Designing a minibinder against an Alteromonadales diguanylate cyclase

Target sequence: MTDTLTQIPNRLFINNSFDLEFERCKRYQSNFSLILIDIDHFKQVNDNHGHNVGDDVLIDIALILKQNIRQLDLLGRWGGEEFLIICPETTLLQAEIVAEKIREIIEQFEFLEALKLTCSLGVTQSHSTDNKETIFQRADKALYTAKNSGRNQVILEEK

Starting binder sequence: SEETFAVELEVLQLFAKIGYLLRKMIEEAGGEELEGLKAERDSLIEFIEENPNVSDGPEEQAEELRKRHPVVKALYEARQAQ

Here is the predicted structure of the unmutated complex.
């Protein structure tokens, strides 16, 4: 199940992957990390350059993400301008390193029509006391903070 | 490092540009030309997936891509011209 535009897993697939990873970690008492990503000011990209340019931005973002995660990491398109990365056997600080590299690459990348843009990222690690809702809500809170405290940054939420 | 980052960025720029040009050509193509362009797109995707380790030097990867794929070479040269 793939997103037709970006050719990465769609929301249904990555959500199922999340459920499986959560249950695996509960069974083996291991941890994973999540990186939730949103493109900063993506509506303005569409408004100023048209939806075809916005679509090409999404394709380029997906390429950047795919090329900067490990083989075991799972990537999917979570929403219109949102992406989710599931990082098995990965600590919060290890996931921060990945997220920060992604943020920097996107910041430096020259998109179509010499367009420059950034992204905001929320990162969290699973804990034994989590249910599926709490870990995702923590990643979402981290992303919300990143977007509302200046954008173009990685925010960690440990607990 | 700054050198590794710059090299990785250059490889990503190359892949993105070639992908974009192929997509635009596919939108305008028909018949046998369309099938050839789709094959080149699929070849690019496969090349990218086979060469995930940018630490081998993206200049070497870019040179190998240009050598193996004449259409990709022409698209890369178009990127250089901006």
């Amino acid at each position: 199940m793939t997103d037709t535009l970006t050719q990465i897993p769609n929301r249904l697939f990555i959500n199922n992957s999340f459920d499986l990873e959560f249950e695996r970690c509960k069974r083996y008492q291991s941890n994973f990390s999540l990186i939730l990503i949103d493109i900063d000011h993506f509506k303005q990209v569409n408004d100023n350059h048209g939806h075809n340019v916005g679509d090409d931005v999404l394709i380029d973002i997906a390429l950047i993400l795919k090329q900067n995660i490990r083989q075991l990491d799972l990537l999917g398109r979570w929403g219109g301008e949102e992406f989710l990365i599931i990082c098995p056997e990965t600590t919060l600080l290890q996931a921060e390193i990945v997220a920060e590299k992604i943020r920097e690459i996107i910041e430096q990348f020259e998109f179509l029509e010499a367009l420059k843009l950034t992204c905001s990222l929320g990162v969290t690690q699973s804990h034994s006391t989590d249910n599926k809702e709490t870990i995702f809500q923590r990643a979402d809170k981290a992303l919300y903070t990143a977007k509302n405290s200046g954008r173009n940054q990685v925010i960690l939420e440990e607990k | 490092s700054e050198e590794t980052f710059a090299v990785e960025l250059e490889v990503l720029q190359l892949f993105a540009k070639i992908g974009y040009l192929l997509r635009k050509m596919i939108e305008e193509a028909g018949g046998e030309e369309l099938e050839g362009l789709k094959a080149e797109r699929d070849s690019l995707i496969e090349f990218i997936e086979e060469n995930p380790n940018v630490s081998d030097g993206p200049e070497e990867q870019a040179e190998e891509l240009r050598k193996r794929h004449p259409v990709v070479k022409a698209l890369y040269e178009a990127r250089q011209a901006q």

All structures and outcomes here are model predictions, and none has been checked by experiment.

What happens when the binder's first helix receives A16S and R23Y?

Result: The variant is predicted to bind far more weakly, and no reliable pose emerges. In the starting design, A16 rests against target F109, while R23 forms a salt bridge with target D56 and lies against I59. Tyrosine cannot supply that positive charge, and serine puts a hydroxyl beside a nonpolar ring. Either could be responsible.

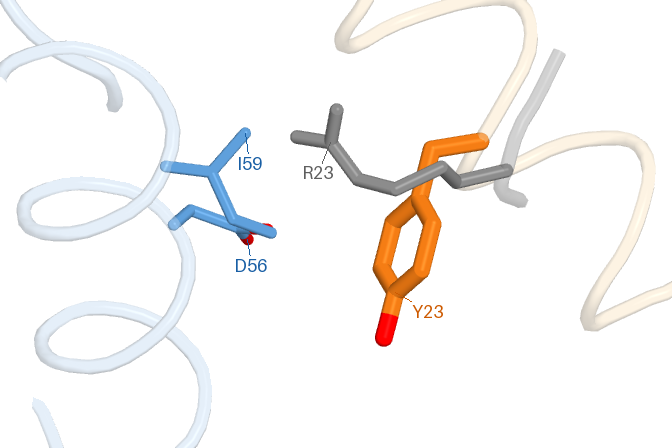
R23Y near target D56 and I59, overlaid on the earlier pose, with the old side chain gray, the new one orange and target residues blue. Each close-up shows one of several predicted models, with close polar atoms joined by dashes; a bond that most other predictions lack is treated as absent in the text.

How does the binder fare with L44F in its second helix and N51T in the following loop?

Result: It scores above the start and becomes the working design. Neither position holds a steady target contact before or after. Elsewhere, binder F15 gains contact with target L63, and binder V54 with target Q67, so the benefit may be indirect.

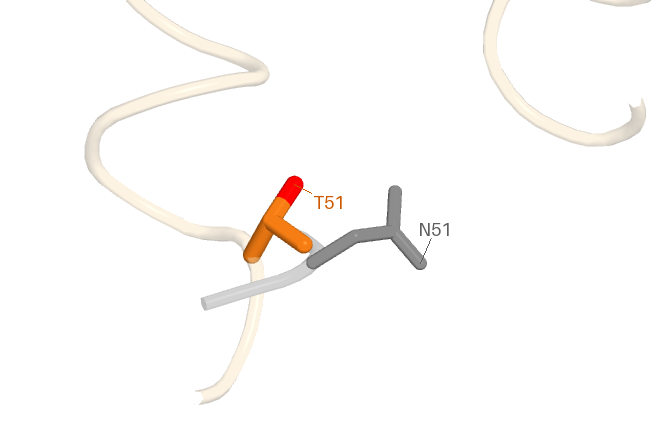
N51T, with no target residue near enough to draw.

What about L12W with R23Y, both in the first helix?

Result: The variant ranks far lower, without a dependable pose. L12 had nestled among target I64, Q67, I105 and F109, where tryptophan may be too bulky. The charge that paired with target D56 also disappears, so the causes cannot be separated.

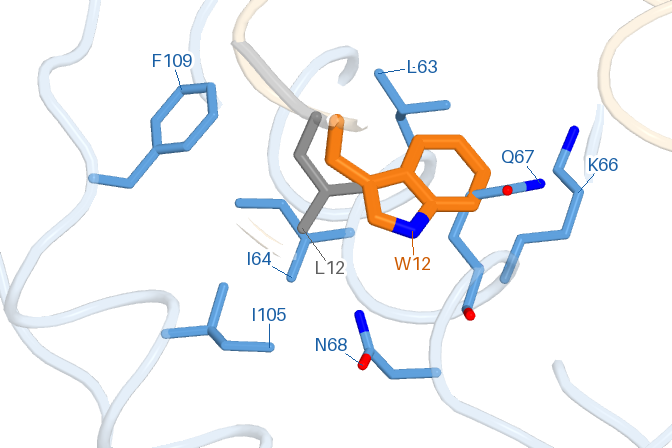
L12W overlaid on the earlier pose, amid target L63, I64, K66, Q67, N68, I105 and F109.

What follows from F15M in the first helix and I48K in the second?

Result: The modelled interface improves greatly, and this becomes the working design. M15 keeps phenylalanine's contacts with target L63 and Q67, whereas K48 only grazes L63, where isoleucine had touched both. In the binder loop, N53 gains a hydrogen bond to the target's K66 backbone, and S55 makes a backbone bond with Q67 and touches N68. Flexible side chains may let the loop settle closer, though neither change is tested alone.

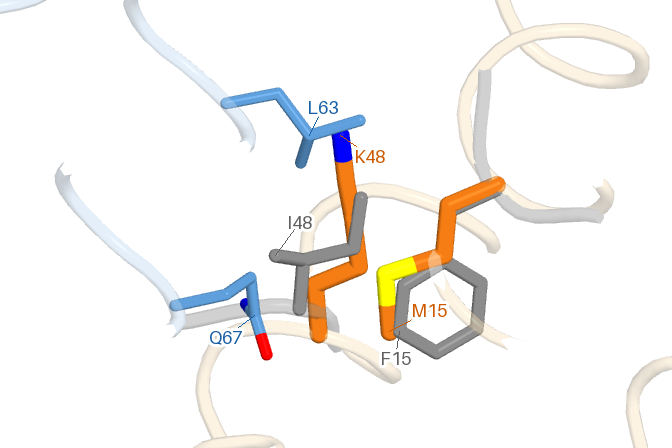
F15M and I48K beside target L63 and Q67.

How does L12W fare when paired with R23K?

Result: Predicted binding is much weaker, and the model finds no convincing pose. Lysine keeps the charge that suited target D56, but lacks arginine's reach and forked hydrogen-bonding tip. That difference, or tryptophan crowding target Q67, I105 and F109, could explain the loss.

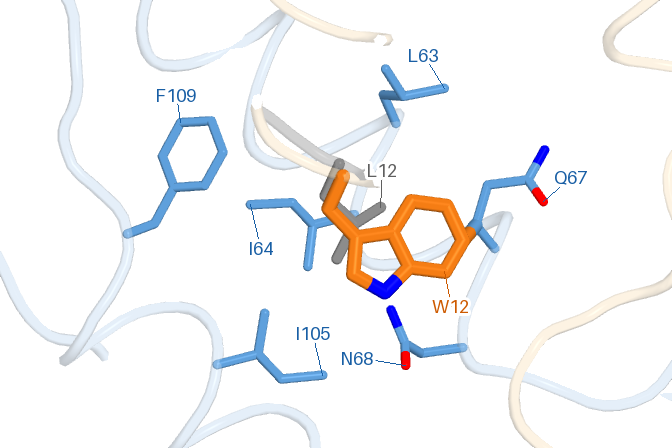
L12W among target L63, I64, Q67, N68, I105 and F109.

What do L9F and R23L do to the first helix?

Result: The variant scores far below the working design and has no trustworthy pose. L9 had lain against target Q108 and F109, where a rigid ring may fit poorly. Leucine at 23 could suit target I59 but cannot form a salt bridge with D56.

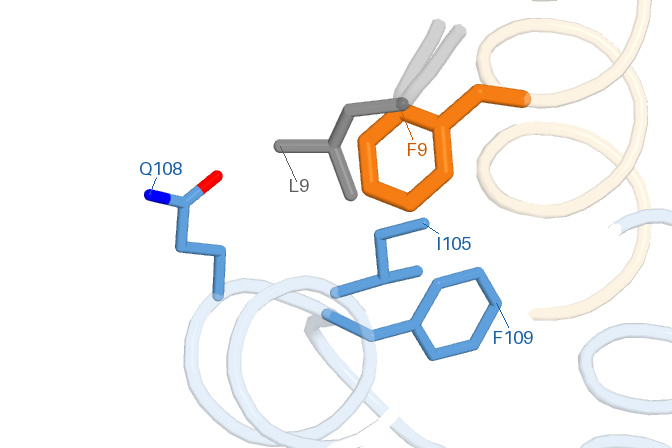
L9F beside target I105, Q108 and F109.

Suppose that helix takes F5Y, Q13I and R23N together?

Result: The ranking falls steeply, and the pose is uncertain. F5 had covered target E104, I105 and Q108, and Q13 had hydrogen-bonded to the target's E110 backbone. Isoleucine's side chain cannot make that bond, and asparagine cannot replace the charge facing target D56, leaving several plausible causes.

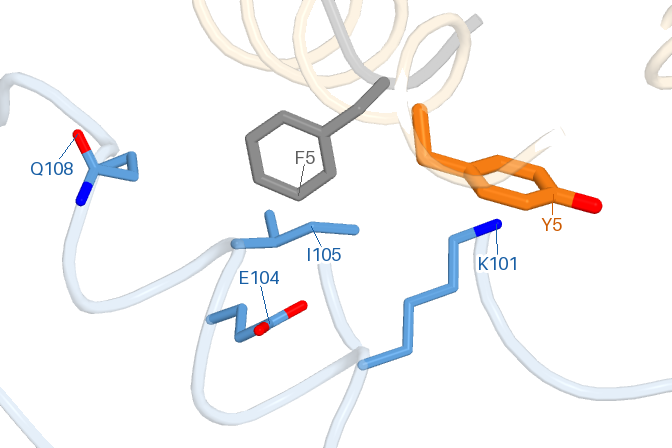
F5Y overlaid on the earlier pose, near target K101, E104, I105 and Q108.

What comes of F5M and L12E, with P52A in the loop?

Result: These changes are predicted to weaken binding sharply, with no reliable pose. Glutamate brings a charge where L12 met nonpolar target I105 and F109, which is probably costly. The binder also gives up the F5 ring and a proline that only brushed target Q67.

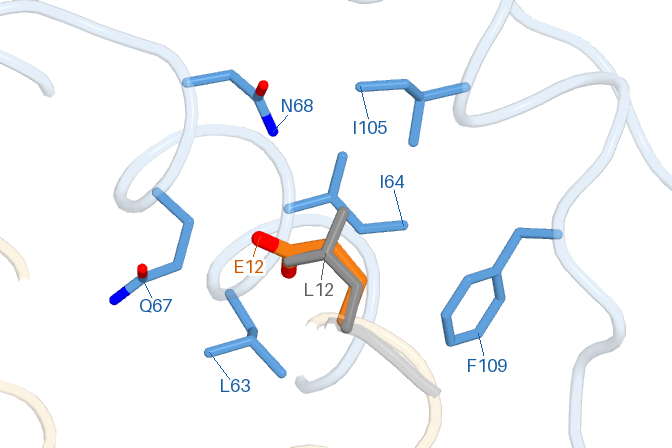
L12E overlaid on the earlier pose, amid target L63, I64, Q67, N68, I105 and F109.

How do Y20W in the first helix and V54I in the loop compare?

Result: The variant ranks about level, and the working design is kept. W20 retains contact with target L112 and hydrogen-bonds to D56. I54 keeps the backbone-to-backbone bond with target Q67, but its other hydrogen bond is lost, as are bonds from binder N53 and S55. Gains and losses may cancel.

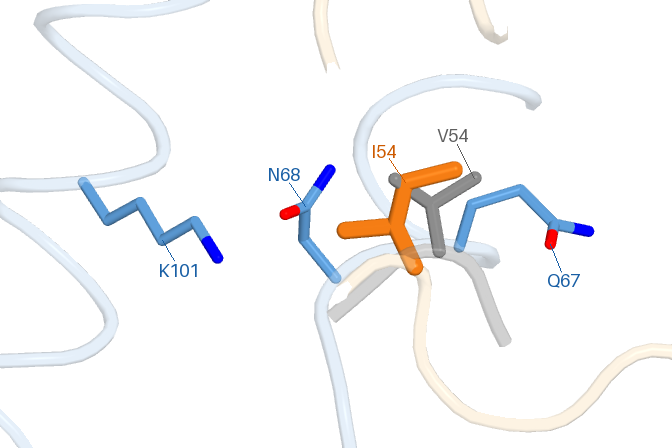
V54I near target Q67, N68 and K101.

What if the first helix carries F5Y, Q13R and Y20M?

Result: The variant scores far lower and cannot be placed with confidence. Arginine may not reproduce the bond from Q13 to the target's E110 backbone, and methionine removes the ring lying against target D56 and L112. The added hydroxyl at position 5 could also contribute.

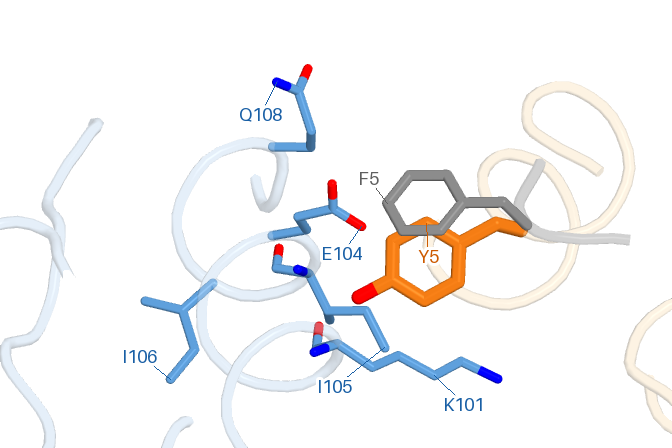
F5Y overlaid on the earlier pose, near target K101, E104, I105, I106 and Q108.

What is the effect of F5H, E8Q and L12M, near the binder's N-terminus?

Result: The modelled interface deteriorates badly. The smaller, more polar H5 holds no steady contact, and neutral Q8 loses the salt bridge to target K101. M12 still touches target Q67 and I105, trading F109 for I64. Several hydrogen bonds from the binder loop also vanish.

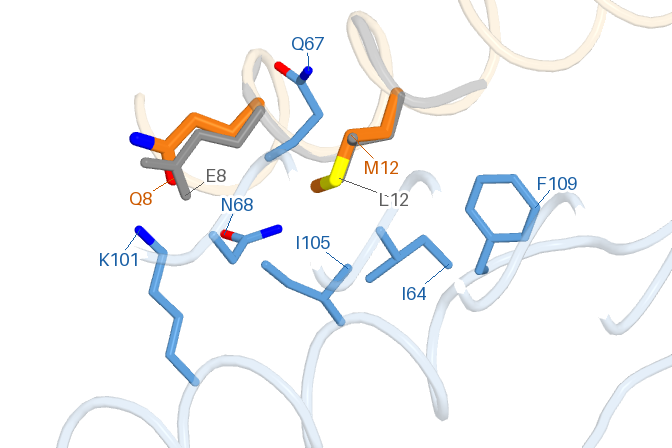
L12M and E8Q with target I64, Q67, N68, K101, I105 and F109.

How about E49K in the second helix and N53R in the loop?

Result: The variant is predicted to bind much more weakly. Position 49 has no steady contact either way. N53 had bonded to the target backbone at K66 and I69, but R53 merely skims target Q71, and binder V54 loses its hold on Q67. Arginine may be too long for this close approach.

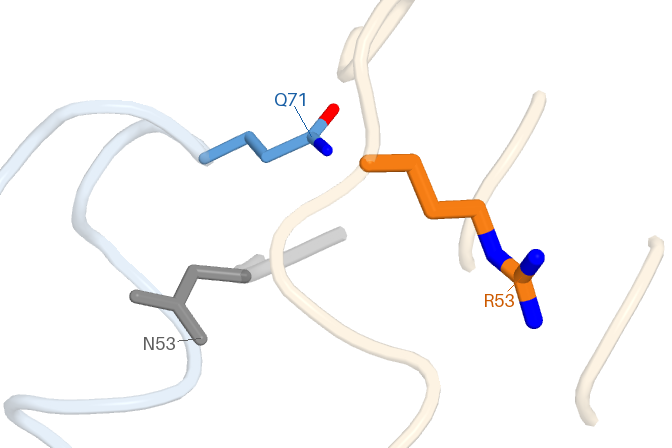
N53R near target Q71, with the old binder overlaid on the new pose.

What happens with T51N, restoring the original loop residue, plus E60A and E63K in the third helix?

Result: The changes are predicted to strengthen binding, and all enter the working design. The backbones of binder N51 and P52 now hydrogen-bond to target Q67, and A16 regains target F109, although N53 loses its bond to K66 and S55 its bond to Q67. Positions 60 and 63 make no steady contact, but their shift toward positive charge might suit this acidic target. No single change can be credited.

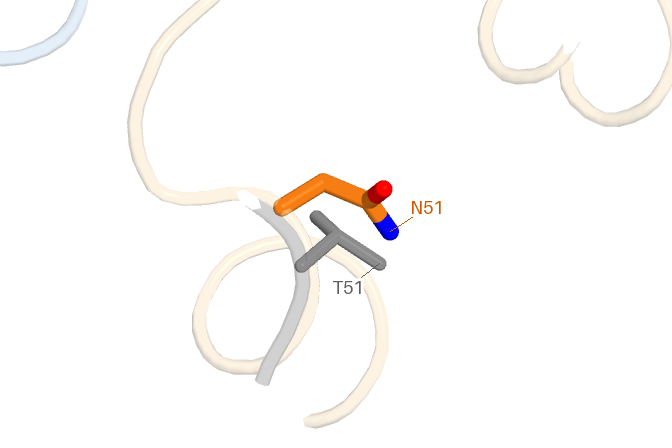
T51N, with no target residue close enough to show.

Where do E8W and Q13N in the first helix lead?

Result: The variant scores below the working design. W8 exchanges the salt bridge with target K101 for contacts with Q67 and N68, including a hydrogen bond to N68. The shorter N13 still touches target F109 but no longer reaches E110. Binder E49 gains a salt bridge with target K66, which apparently does not offset these losses and those of loop bonds at positions 51 to 53.

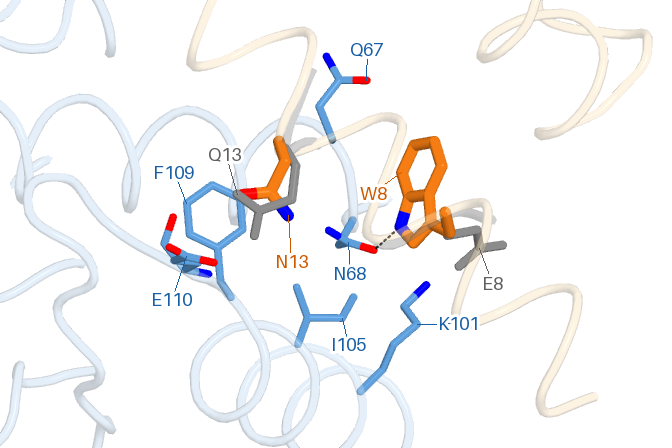
Q13N and E8W with target Q67, N68, K101, I105, F109 and E110.

What about F5M and L9Q, with N53Q in the loop?

Result: The variant ranks far lower, lacking a credible pose. Replacing F5 and L9 probably thins the nonpolar cover over target I105 and F109. At 53, the longer glutamine may misplace the amide that bonded to the target's I69 backbone.

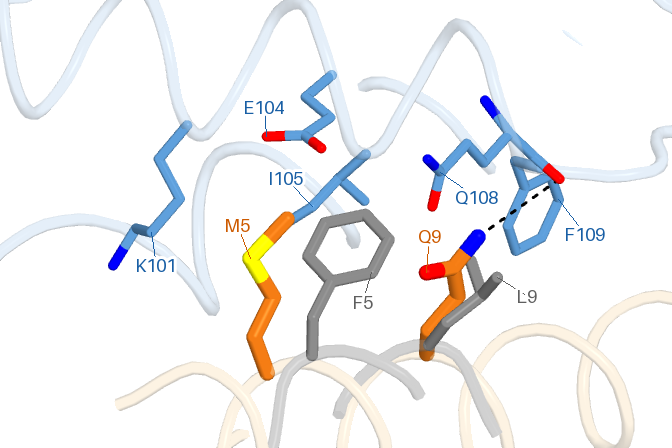
L9Q and F5M near target K101, E104, I105, Q108 and F109.

How does the first helix respond to E8Q with L12F?

Result: Predicted binding weakens greatly. Q8 gives up the salt bridge to target K101. F12 adds target N68 and F109 to leucine's contacts, and the binder's K48 backbone bonds to Q67, but positions 51 to 53 lose their hydrogen bonds. The larger ring may displace the loop, though the lost charge could matter as much.

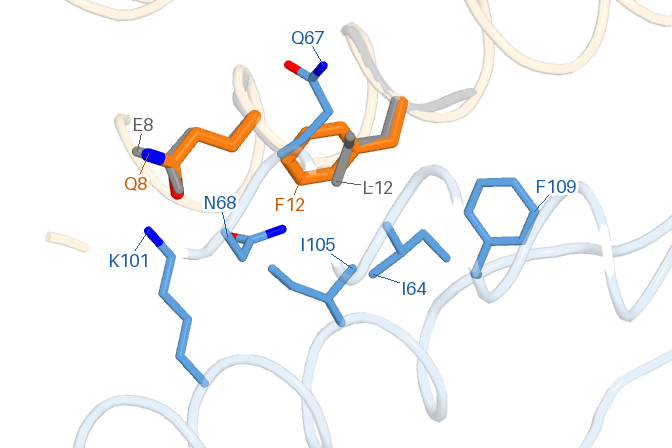
L12F and E8Q with target I64, Q67, N68, K101, I105 and F109.

What follows from L9H in the first helix and V54M in the loop?

Result: The score drops far below the working design's, with no dependable pose. Histidine is a more polar partner for target F109 than leucine. Methionine lacks valine's branching, which may help shape the backbone that bonds to target Q67.

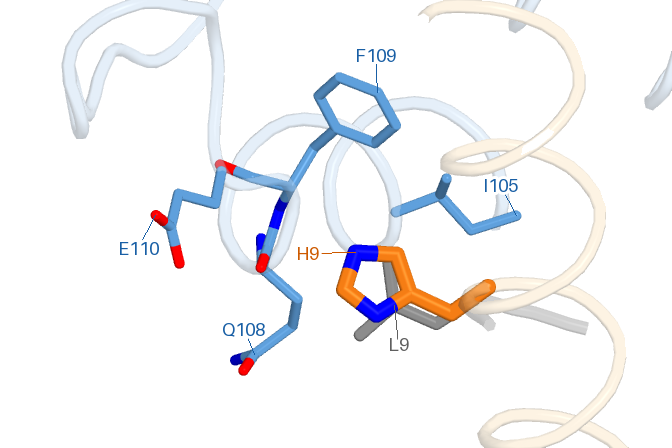
L9H beside target I105, Q108, F109 and E110.

And F5Y in the first helix with K48Y in the second?

Result: The modelled interface deteriorates severely. Y5 keeps target E104 and I105 but trades Q108 for K101, while Y48, like lysine, scarcely reaches target Q67. Binder L12 moves from target I105 to I64, A16 loses F109, and N51 loses its bond to Q67. This suggests a shifted helix, which either change might cause.

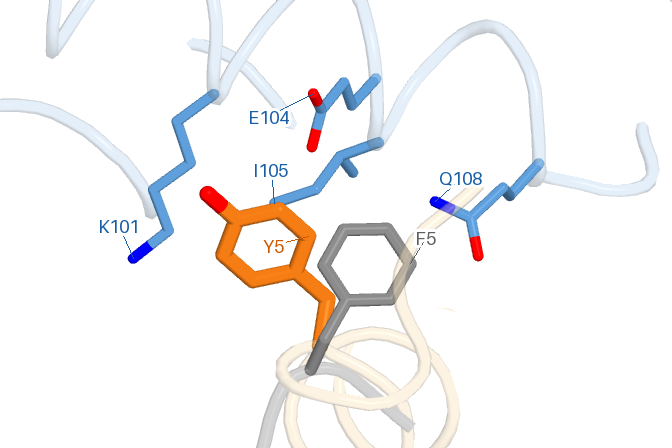
F5Y near target K101, E104, I105 and Q108.

The best design carries F15M, L44F, I48K, E60A and E63K, with position 51 back to asparagine. It is predicted to bind far more tightly than the start, with a confidently modelled interface.

Final binder sequence: SEETFAVELEVLQLMAKIGYLLRKMIEEAGGEELEGLKAERDSFIEFKEENPNVSDGPEAQAKELRKRHPVVKALYEARQAQ

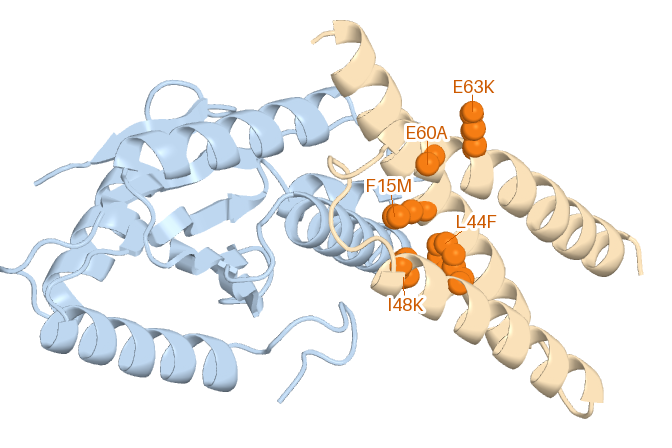
The final complex, with the target pale blue, the binder pale orange and side chains that differ from the start as orange spheres.

The predictions favor a binder helix that lays F5, L9, L12 and A16 over the target patch around I105 and F109, with M15 against L63 and Q67. Polar partners flank this nonpolar core: binder E8 for target K101, Q13 for the E110 backbone, and R23 for D56. Position 20 appears to accept tyrosine or tryptophan against target L112.

They also favor a binder loop at positions 51 to 54 whose backbone bonds to target Q67, with a short amide at 53 and a branched residue at 54. Avoid added bulk or polarity at 5, 9 and 12, loss of the charges at 8 and 23, replacement of Q13, and long side chains at 53. Because every variant combines changes, these preferences are inferred from recurring patterns rather than established one residue at a time.